Q: The target is ORF19 from Nitrosopumilaceae spindle-shaped virus: MAKRGLDIMSLIVHLLNQISQYEVGNIDKLPTVKEYKKLFNSLDFDEIDNFLRGCESHISSVQKTEHLVESQKKDICHNVLVLYKMAKPIATKKMKSRLMGDLKQ

The starting binder is a nanobody: EVQLVESGGGLVQAGGSLRLFCAASGFTFGPYSSAWLRQAPGKRREWVALIFRAGSTEYADSVKDRFTISRDNAKNTVSLQMNSLKPEDTAIYFCARLLPGGGNLWGQGTQVTVSS

Here is the predicted structure of the unmutated complex.
């Protein structure tokens, strides 16, 4: 996985592509929930905050895409929401840590 | 220079309501993750409510279902609606804004006093 200098939208697209490739049978397995959480924990707050925002922007973009049929839009948006729901608790922890760390300093 | 200023604090009877506002002056590039925190007498400052850039929210257990954080990006403000107030909610309330690239902005705080 990419480190510092990570383009968050590229990460989102990469993770969605993995899910797509799995769904069509091109790869045998996806990362486990633990592996996704390890990835999200490796992000700093700005990165994971941007990840959540990027997920919402992507859903909006997919919903406006004229050449996709409704079942395709629904599937893509579902997959984005799965990633979002795994990332959100970790983002919450990082936000709290940043605020409380600032108070101790 | 961007400054945060809290307002809307005051004295209120238990069971009452108050709405706090946090206004930011200066230029903004978009929504920021923001928070309300409070500091009761003799206690450390604690978080109360969070709002992410995406707009989702989180609340401390002690205020859940009584307080609501919201954001108005056009006015560059964040607010905290506080209902069913208890004497235990008495504190100085601070807003914070999480800046890209690290660092946080803090307001001066506004006093909320809830009498029994």
């Amino acid at each position: 996985m990419a480190k510092r200098g990570l383009d968050i939208m590229s990460l989102i697209v990469h993770l969605l592509n993995q899910i797509s490739q799995y769904e069509v049978g091109n790869i045998d397995k996806l990362p486990t929930v633990k592996e996704y959480k390890k990835l999200f924990n490796s992000l700093d707050f700005d990165e994971i905050d941007n990840f959540l925002r990027g997920c919402e922007s992507h859903i909006s973009s997919v919903q406006k895409t004229e050449h996709l049929v409704e079942s395709q839009k629904k599937d893509i948006c579902h997959n984005v929401l799965v990633l979002y729901k795994m990332a959100k608790p970790i983002a919450t922890k990082k936000m709290k840590s940043r605020l409380m760390g600032d108070l101790k300093q | 220079e961007v400054q945060l200023v809290e307002s809307g604090g005051g004295l209120v009877q238990a069971g009452g309501s108050l709405r706090l506002f946090c206004a930011a002056s200066g230029f903004t590039f978009g929504p920021y993750s923001s928070a309300w925190l409070r500091q009761a007498p003799g206690k450390r400052r604690e978080w109360v409510a969070l709002i992410f850039r995406a707009g989702s929210t989180e609340y401390a257990d002690s205020v859940k279902d009584r307080f609501t954080i919201s954001r108005d990006n056009a006015k560059n403000t964040v607010s905290l609606q506080m209902n069913s107030l208890k004497p235990e909610d008495t504190a100085i309330y601070f807003c914070a804004r999480l800046l890209p690239g690290g660092g946080n902005l803090w307001g001066q705080g506004t006093q909320v006093t809830v009498s029994s």

Where does it sit?

A: On a helical surface, where hydrophobic target residues such as F45, L52, M95 and L99 lie among charged ones, including D49, R53, K88 and R98. All structures and binding outcomes here are computed, not measured. Numbering is sequential along each chain, with no antibody scheme.

Q: The first trial is S34F, at a CDR1 serine that only grazes target M95. Would I regret ordering it?

A: Probably; predicted binding is far worse than for the starting design, our baseline. No reliable pose emerges, perhaps because the bulky ring disturbs the nanobody's own packing.

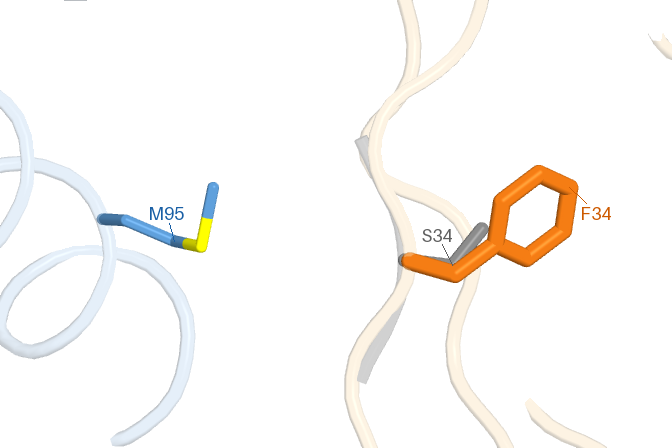
S34F is shown with target M95, with the old side chain gray, the new one orange and the target blue. Here and below, any dashes link polar atoms that lie close in one sampled model; only those that persist from model to model count as bonds in the text.

Q: Binder S33 touches target F45, M95 and D49; binder R53 meets target D49, N50 and R53; binder E58 contacts target K88 and T92; and binder G102 brushes target D46 and R98. Might S33T, R53P, E58S and G102F together weaken binding?

A: Yes, the prediction is much weaker, with no convincing placement. No single substitution can be blamed.

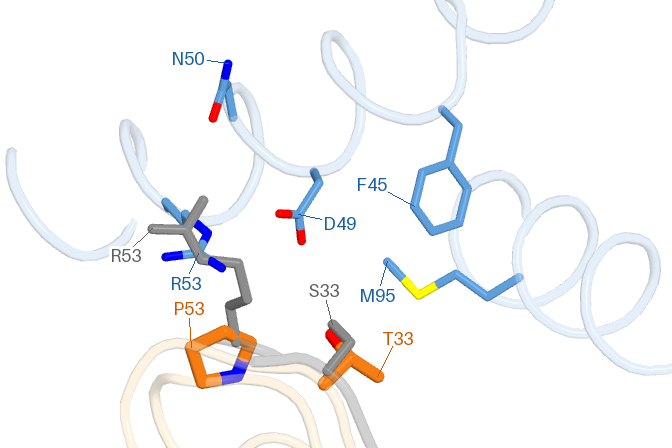
R53P and S33T are shown with target F45, D49, N50, R53 and M95.

Q: In CDR2, E58 forms a salt bridge with target K88 and rests against T92. Is E58Y harmful or helpful?

A: Harmful, the predictions say. Tyrosine lies against target T92 and K96, which apparently does not repay the lost charge pair.

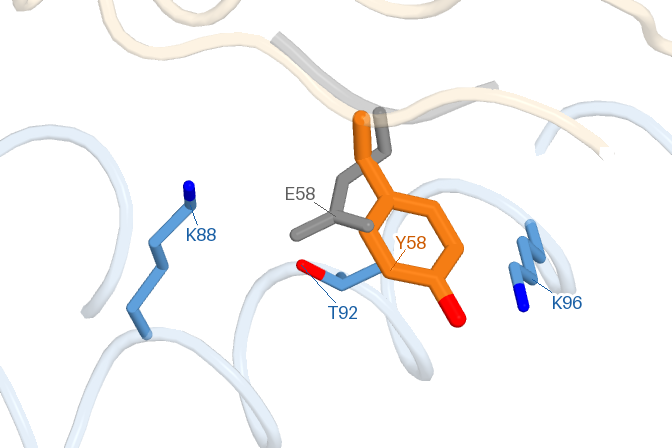
E58Y is shown with target K88, T92 and K96.

Q: Nearby, binder S56 hydrogen-bonds to target Y84. Is the S56M variant predicted to bind more strongly?

A: No, it appears comparable, so the baseline stays. Methionine touches target L52, Y84 and K88, but the hydrogen bond goes, as does binder E58's packing against K88. These changes may cancel.

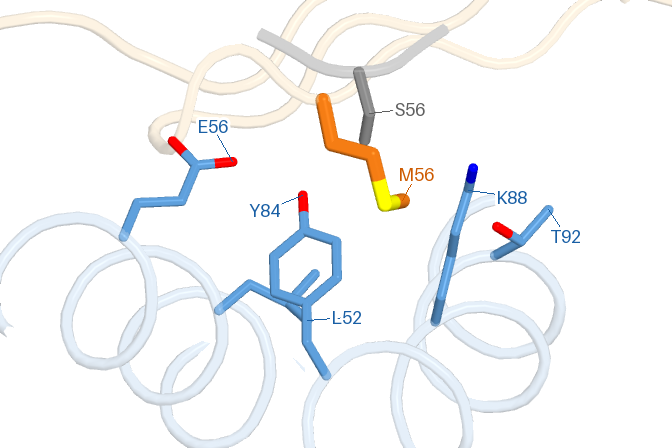
S56M is shown with target L52, Y84 and K88.

Q: In CDR1, S33 sits against target F45 and M95 and hydrogen-bonds to D49. Would I regret S33G?

A: Probably; computed binding gets worse. Glycine only skims target M95, and binder R53 stops packing against target D49. This spot likely needs a small side chain to fill it.

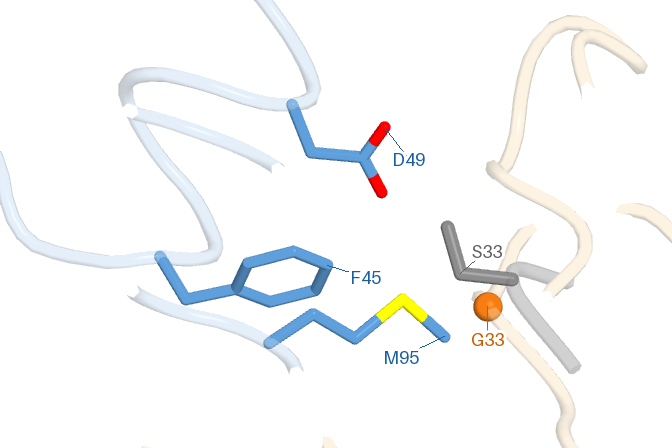
S33G is shown with target F45, D49 and M95.

Q: L50 in CDR2 leans on target M95 and K96. I wonder whether L50V makes a weaker binder.

A: Yes, weaker in the model. Valine keeps target M95 but loses K96, and binder S33 also loses its packing against M95. The shorter branch probably lacks the necessary reach.

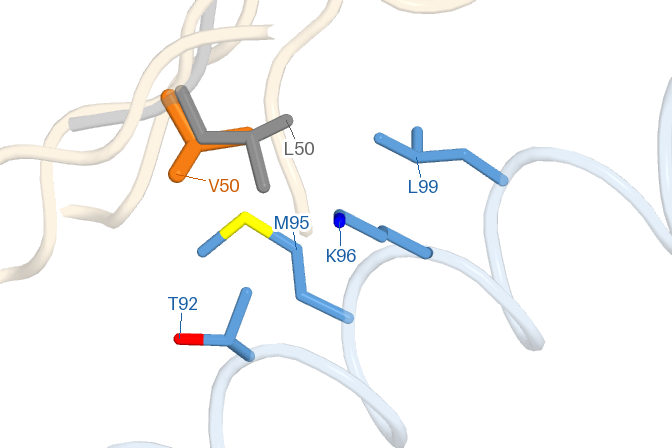
L50V is shown with target T92, M95, K96 and L99.

Q: The next trial combines R53V, L98F, P100T and N104K. Binder R53 meets target D49, N50 and R53. In CDR3, L98 nestles among target F45, M95, R98 and L99, P100 grazes target D46, and N104 hydrogen-bonds to target R98 and D102. Harmful or helpful?

A: Very harmful by prediction, leaving no dependable pose. Crowding at binder position 98 or a lysine near target R98 could contribute, but neither is isolated.

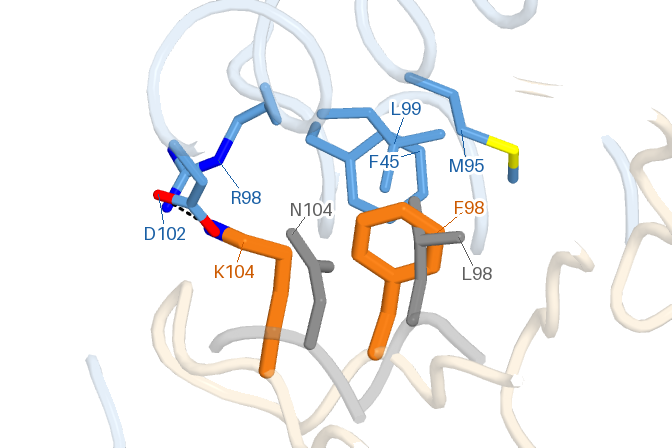
L98F and N104K are shown with target F45, M95, R98, L99 and D102.

Q: Returning to binder L50, against target M95 and K96, is L50Q predicted to bind more strongly?

A: No, far more weakly. Glutamine touches target T92 and M95, and binder A96 and N104 gain contact with target L99, but the packing lost with valine is lost again. A polar amide probably suits this greasy patch poorly.

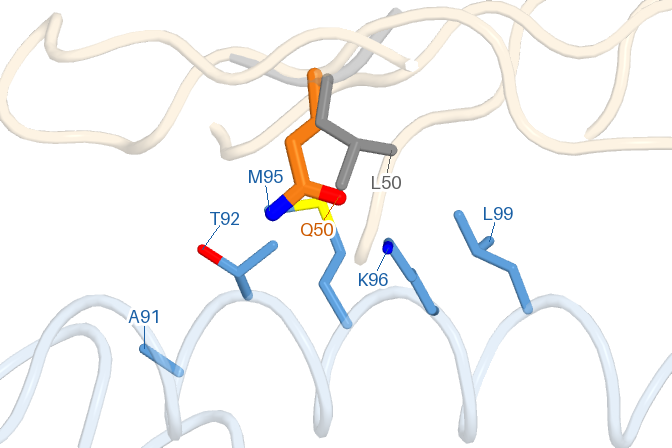
L50Q is shown with target T92, M95, K96 and L99.

Q: The backbone of G101 in CDR3 hydrogen-bonds to target D46. Is G101R something I'd regret?

A: Probably; expected binding drops. That bond survives, and binder G102 adds a backbone bond to target R98, but arginine forms no salt bridge. The contacts don't explain the decline.

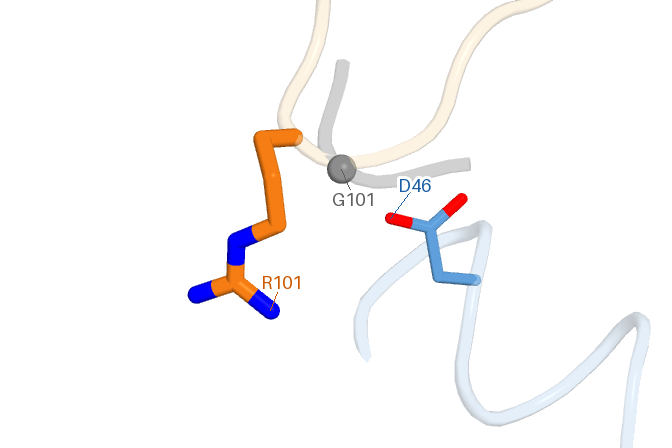
G101R is shown with target D46.

Q: R53 in CDR2 lies against target D49 and R53, hydrogen-bonding to target N50 and, through backbone, to target R53. Could you tell me if R53S weakens binding?

A: Not weaker; predicted stronger, in fact, and it becomes the baseline. Serine makes side-chain and backbone hydrogen bonds with target D49. It likely also helps by removing a positive charge beside target R53.

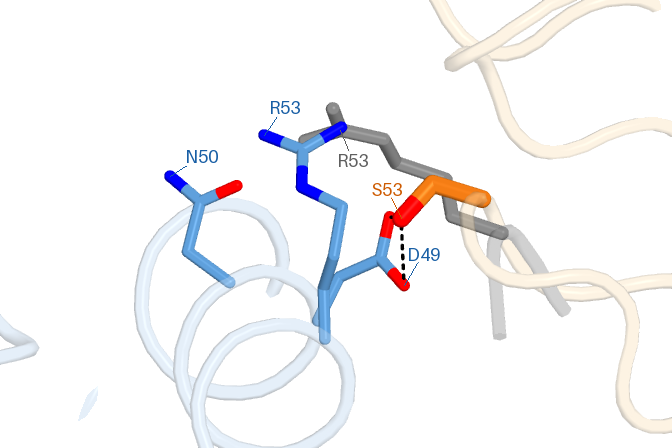
R53S is shown with target D49, N50 and R53.

Q: In this baseline, neighbouring binder A54 touches target R53. Is A54S harmful or helpful?

A: Neither, as modelled, so it is not kept. Serine also reaches target L52, while binder S56 gains packing and a hydrogen bond with target K88. The cost of stripping water from polar groups may offset these gains.

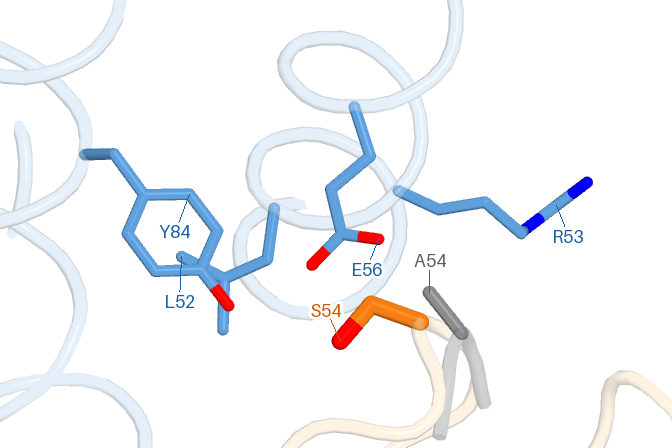
A54S is shown with target L52, R53, E56 and Y84.

Q: G103 in CDR3 makes a backbone hydrogen bond to target R98. Is G103R predicted to bind more strongly?

A: Yes, it appears to, and it joins R53S in the baseline. Arginine keeps that bond without adding contacts, while binder T57 loses a backbone bond to target K88, so the gain is unexplained.

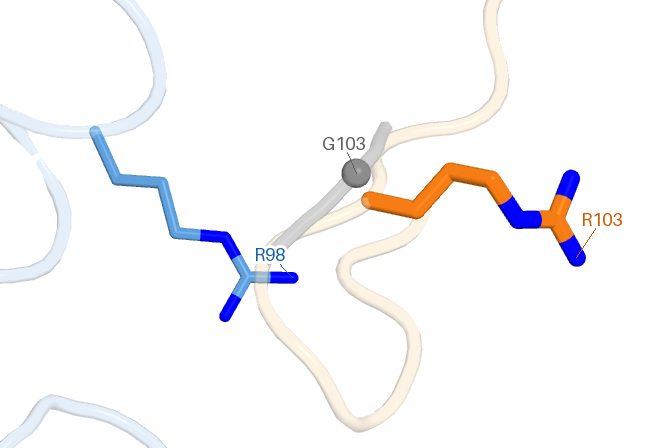
G103R is shown with target R98.

Q: Would I regret ordering F29S, G30S, S33A and A54S together? In CDR1, F29 and G30 make no lasting target contact, while S33 touches target F45 and M95 and hydrogen-bonds to D49. Binder A54 touches target R53.

A: No, predicted binding improves, and all four enter the baseline. Binder S29 and S30 remain unengaged, and A33 keeps the packing without the hydrogen bond. Binder S54 adds target L52, and binder S56 and T57 gain hydrogen bonds to target K88. Credit cannot be assigned, though A54S alone looks neutral on an earlier baseline.

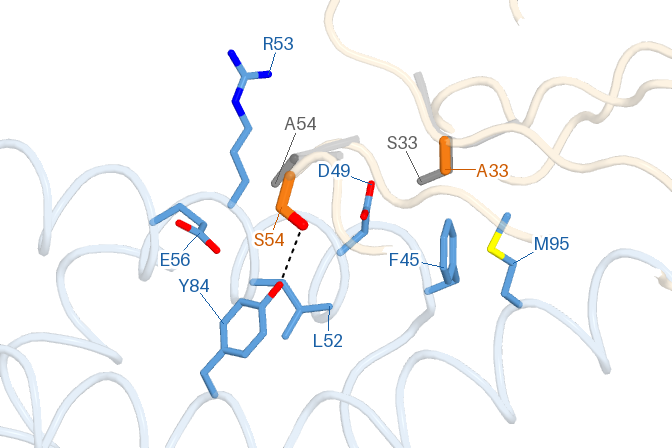
S33A and A54S are shown with target F45, D49, L52, R53 and M95.

Q: Binder S53 hydrogen-bonds to target D49. Might S53E make a weaker binder?

A: Yes, far weaker by prediction. Glutamate keeps the backbone bond and forms a salt bridge with target R53, but puts negative charge beside target D49. With both charges nearby on the target, either charge here probably meets repulsion.

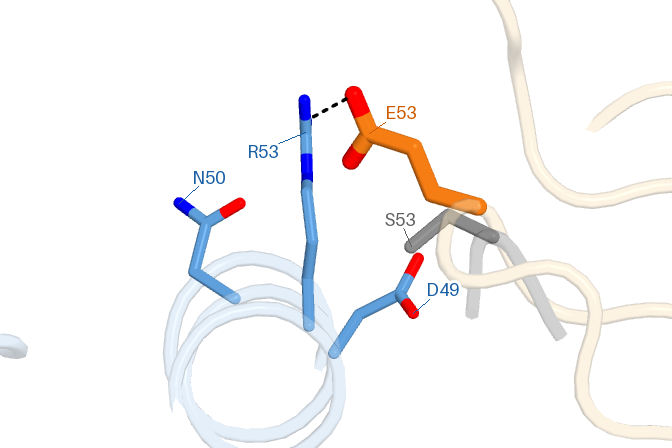
S53E is shown with target D49, N50 and R53.

Q: Are S30A, S53G, L99Y and N104D together harmful or helpful? Binder S30 has no stable partner, S53 bonds to target D49, binder L99's backbone bonds to target R98, and binder N104 bonds to target R98 and D102.

A: Severely harmful, the model suggests, with no trustworthy pose. Losing the serine hydroxyl or placing aspartate near target D102 might matter, but their effects cannot be separated.

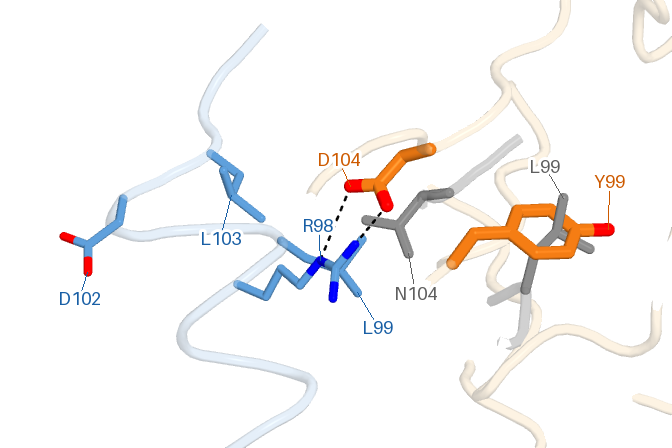
N104D and L99Y are shown with target R98, L99, D102 and L103.

Q: Is a variant with S30D, F52H, L99E and N104H predicted to bind more strongly? F52 in CDR2 sits among target F45, L52, K88, A91, T92 and M95. Binder S30 is unengaged, while binder L99 holds target R98 and binder N104 holds target R98 and D102.

A: No, it appears to bind much more weakly, and no credible complex is predicted. Polar histidine may fill that largely hydrophobic pocket poorly, though the other substitutions could also be responsible.

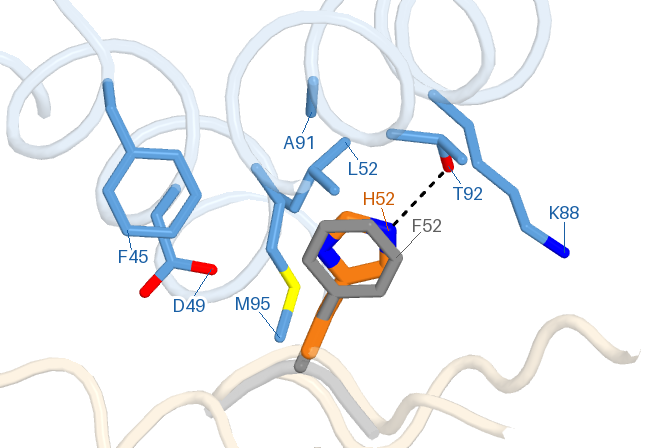
F52H is shown with target F45, L52, K88, A91, T92 and M95.

Q: Which design comes out best?

A: The one carrying F29S, G30S, S33A, R53S, A54S and G103R, predicted to bind far better than the start, with a confidently modelled interface: EVQLVESGGGLVQAGGSLRLFCAASGFTSSPYASAWLRQAPGKRREWVALIFSSGSTEYADSVKDRFTISRDNAKNTVSLQMNSLKPEDTAIYFCARLLPGGRNLWGQGTQVTVSS

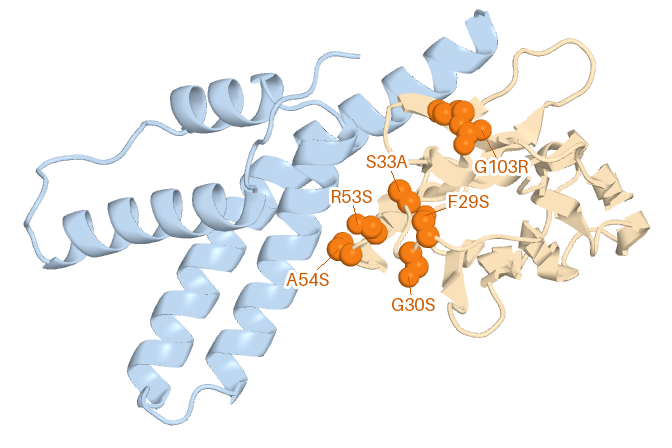
The final complex shows the target in pale blue, the binder in pale orange and the substituted side chains as orange spheres.

Q: What does this target want from a binder?

A: The predictions favor a hydrophobic centre, with binder A33, L50, F52 and L98 gathered around target M95, and framework W106 against target L99, D102 and L103. Binder position 50 prefers leucine to valine or glutamine, and position 33 suits a small side chain. The case for binder F52, L98 and W106 rests on contacts rather than isolated substitutions.

Around that centre, they favor matched polar groups: a small, neutral serine at binder 53 for target D49, glutamate at binder 58 for target K88 and, judging by contacts, binder N104 for target R98 and D102. Arginine is favored at binder 103 but not 101, for unclear reasons. On the binder, they argue against bulk at 34, glycine at 33, polarity at 50 and either charge at 53.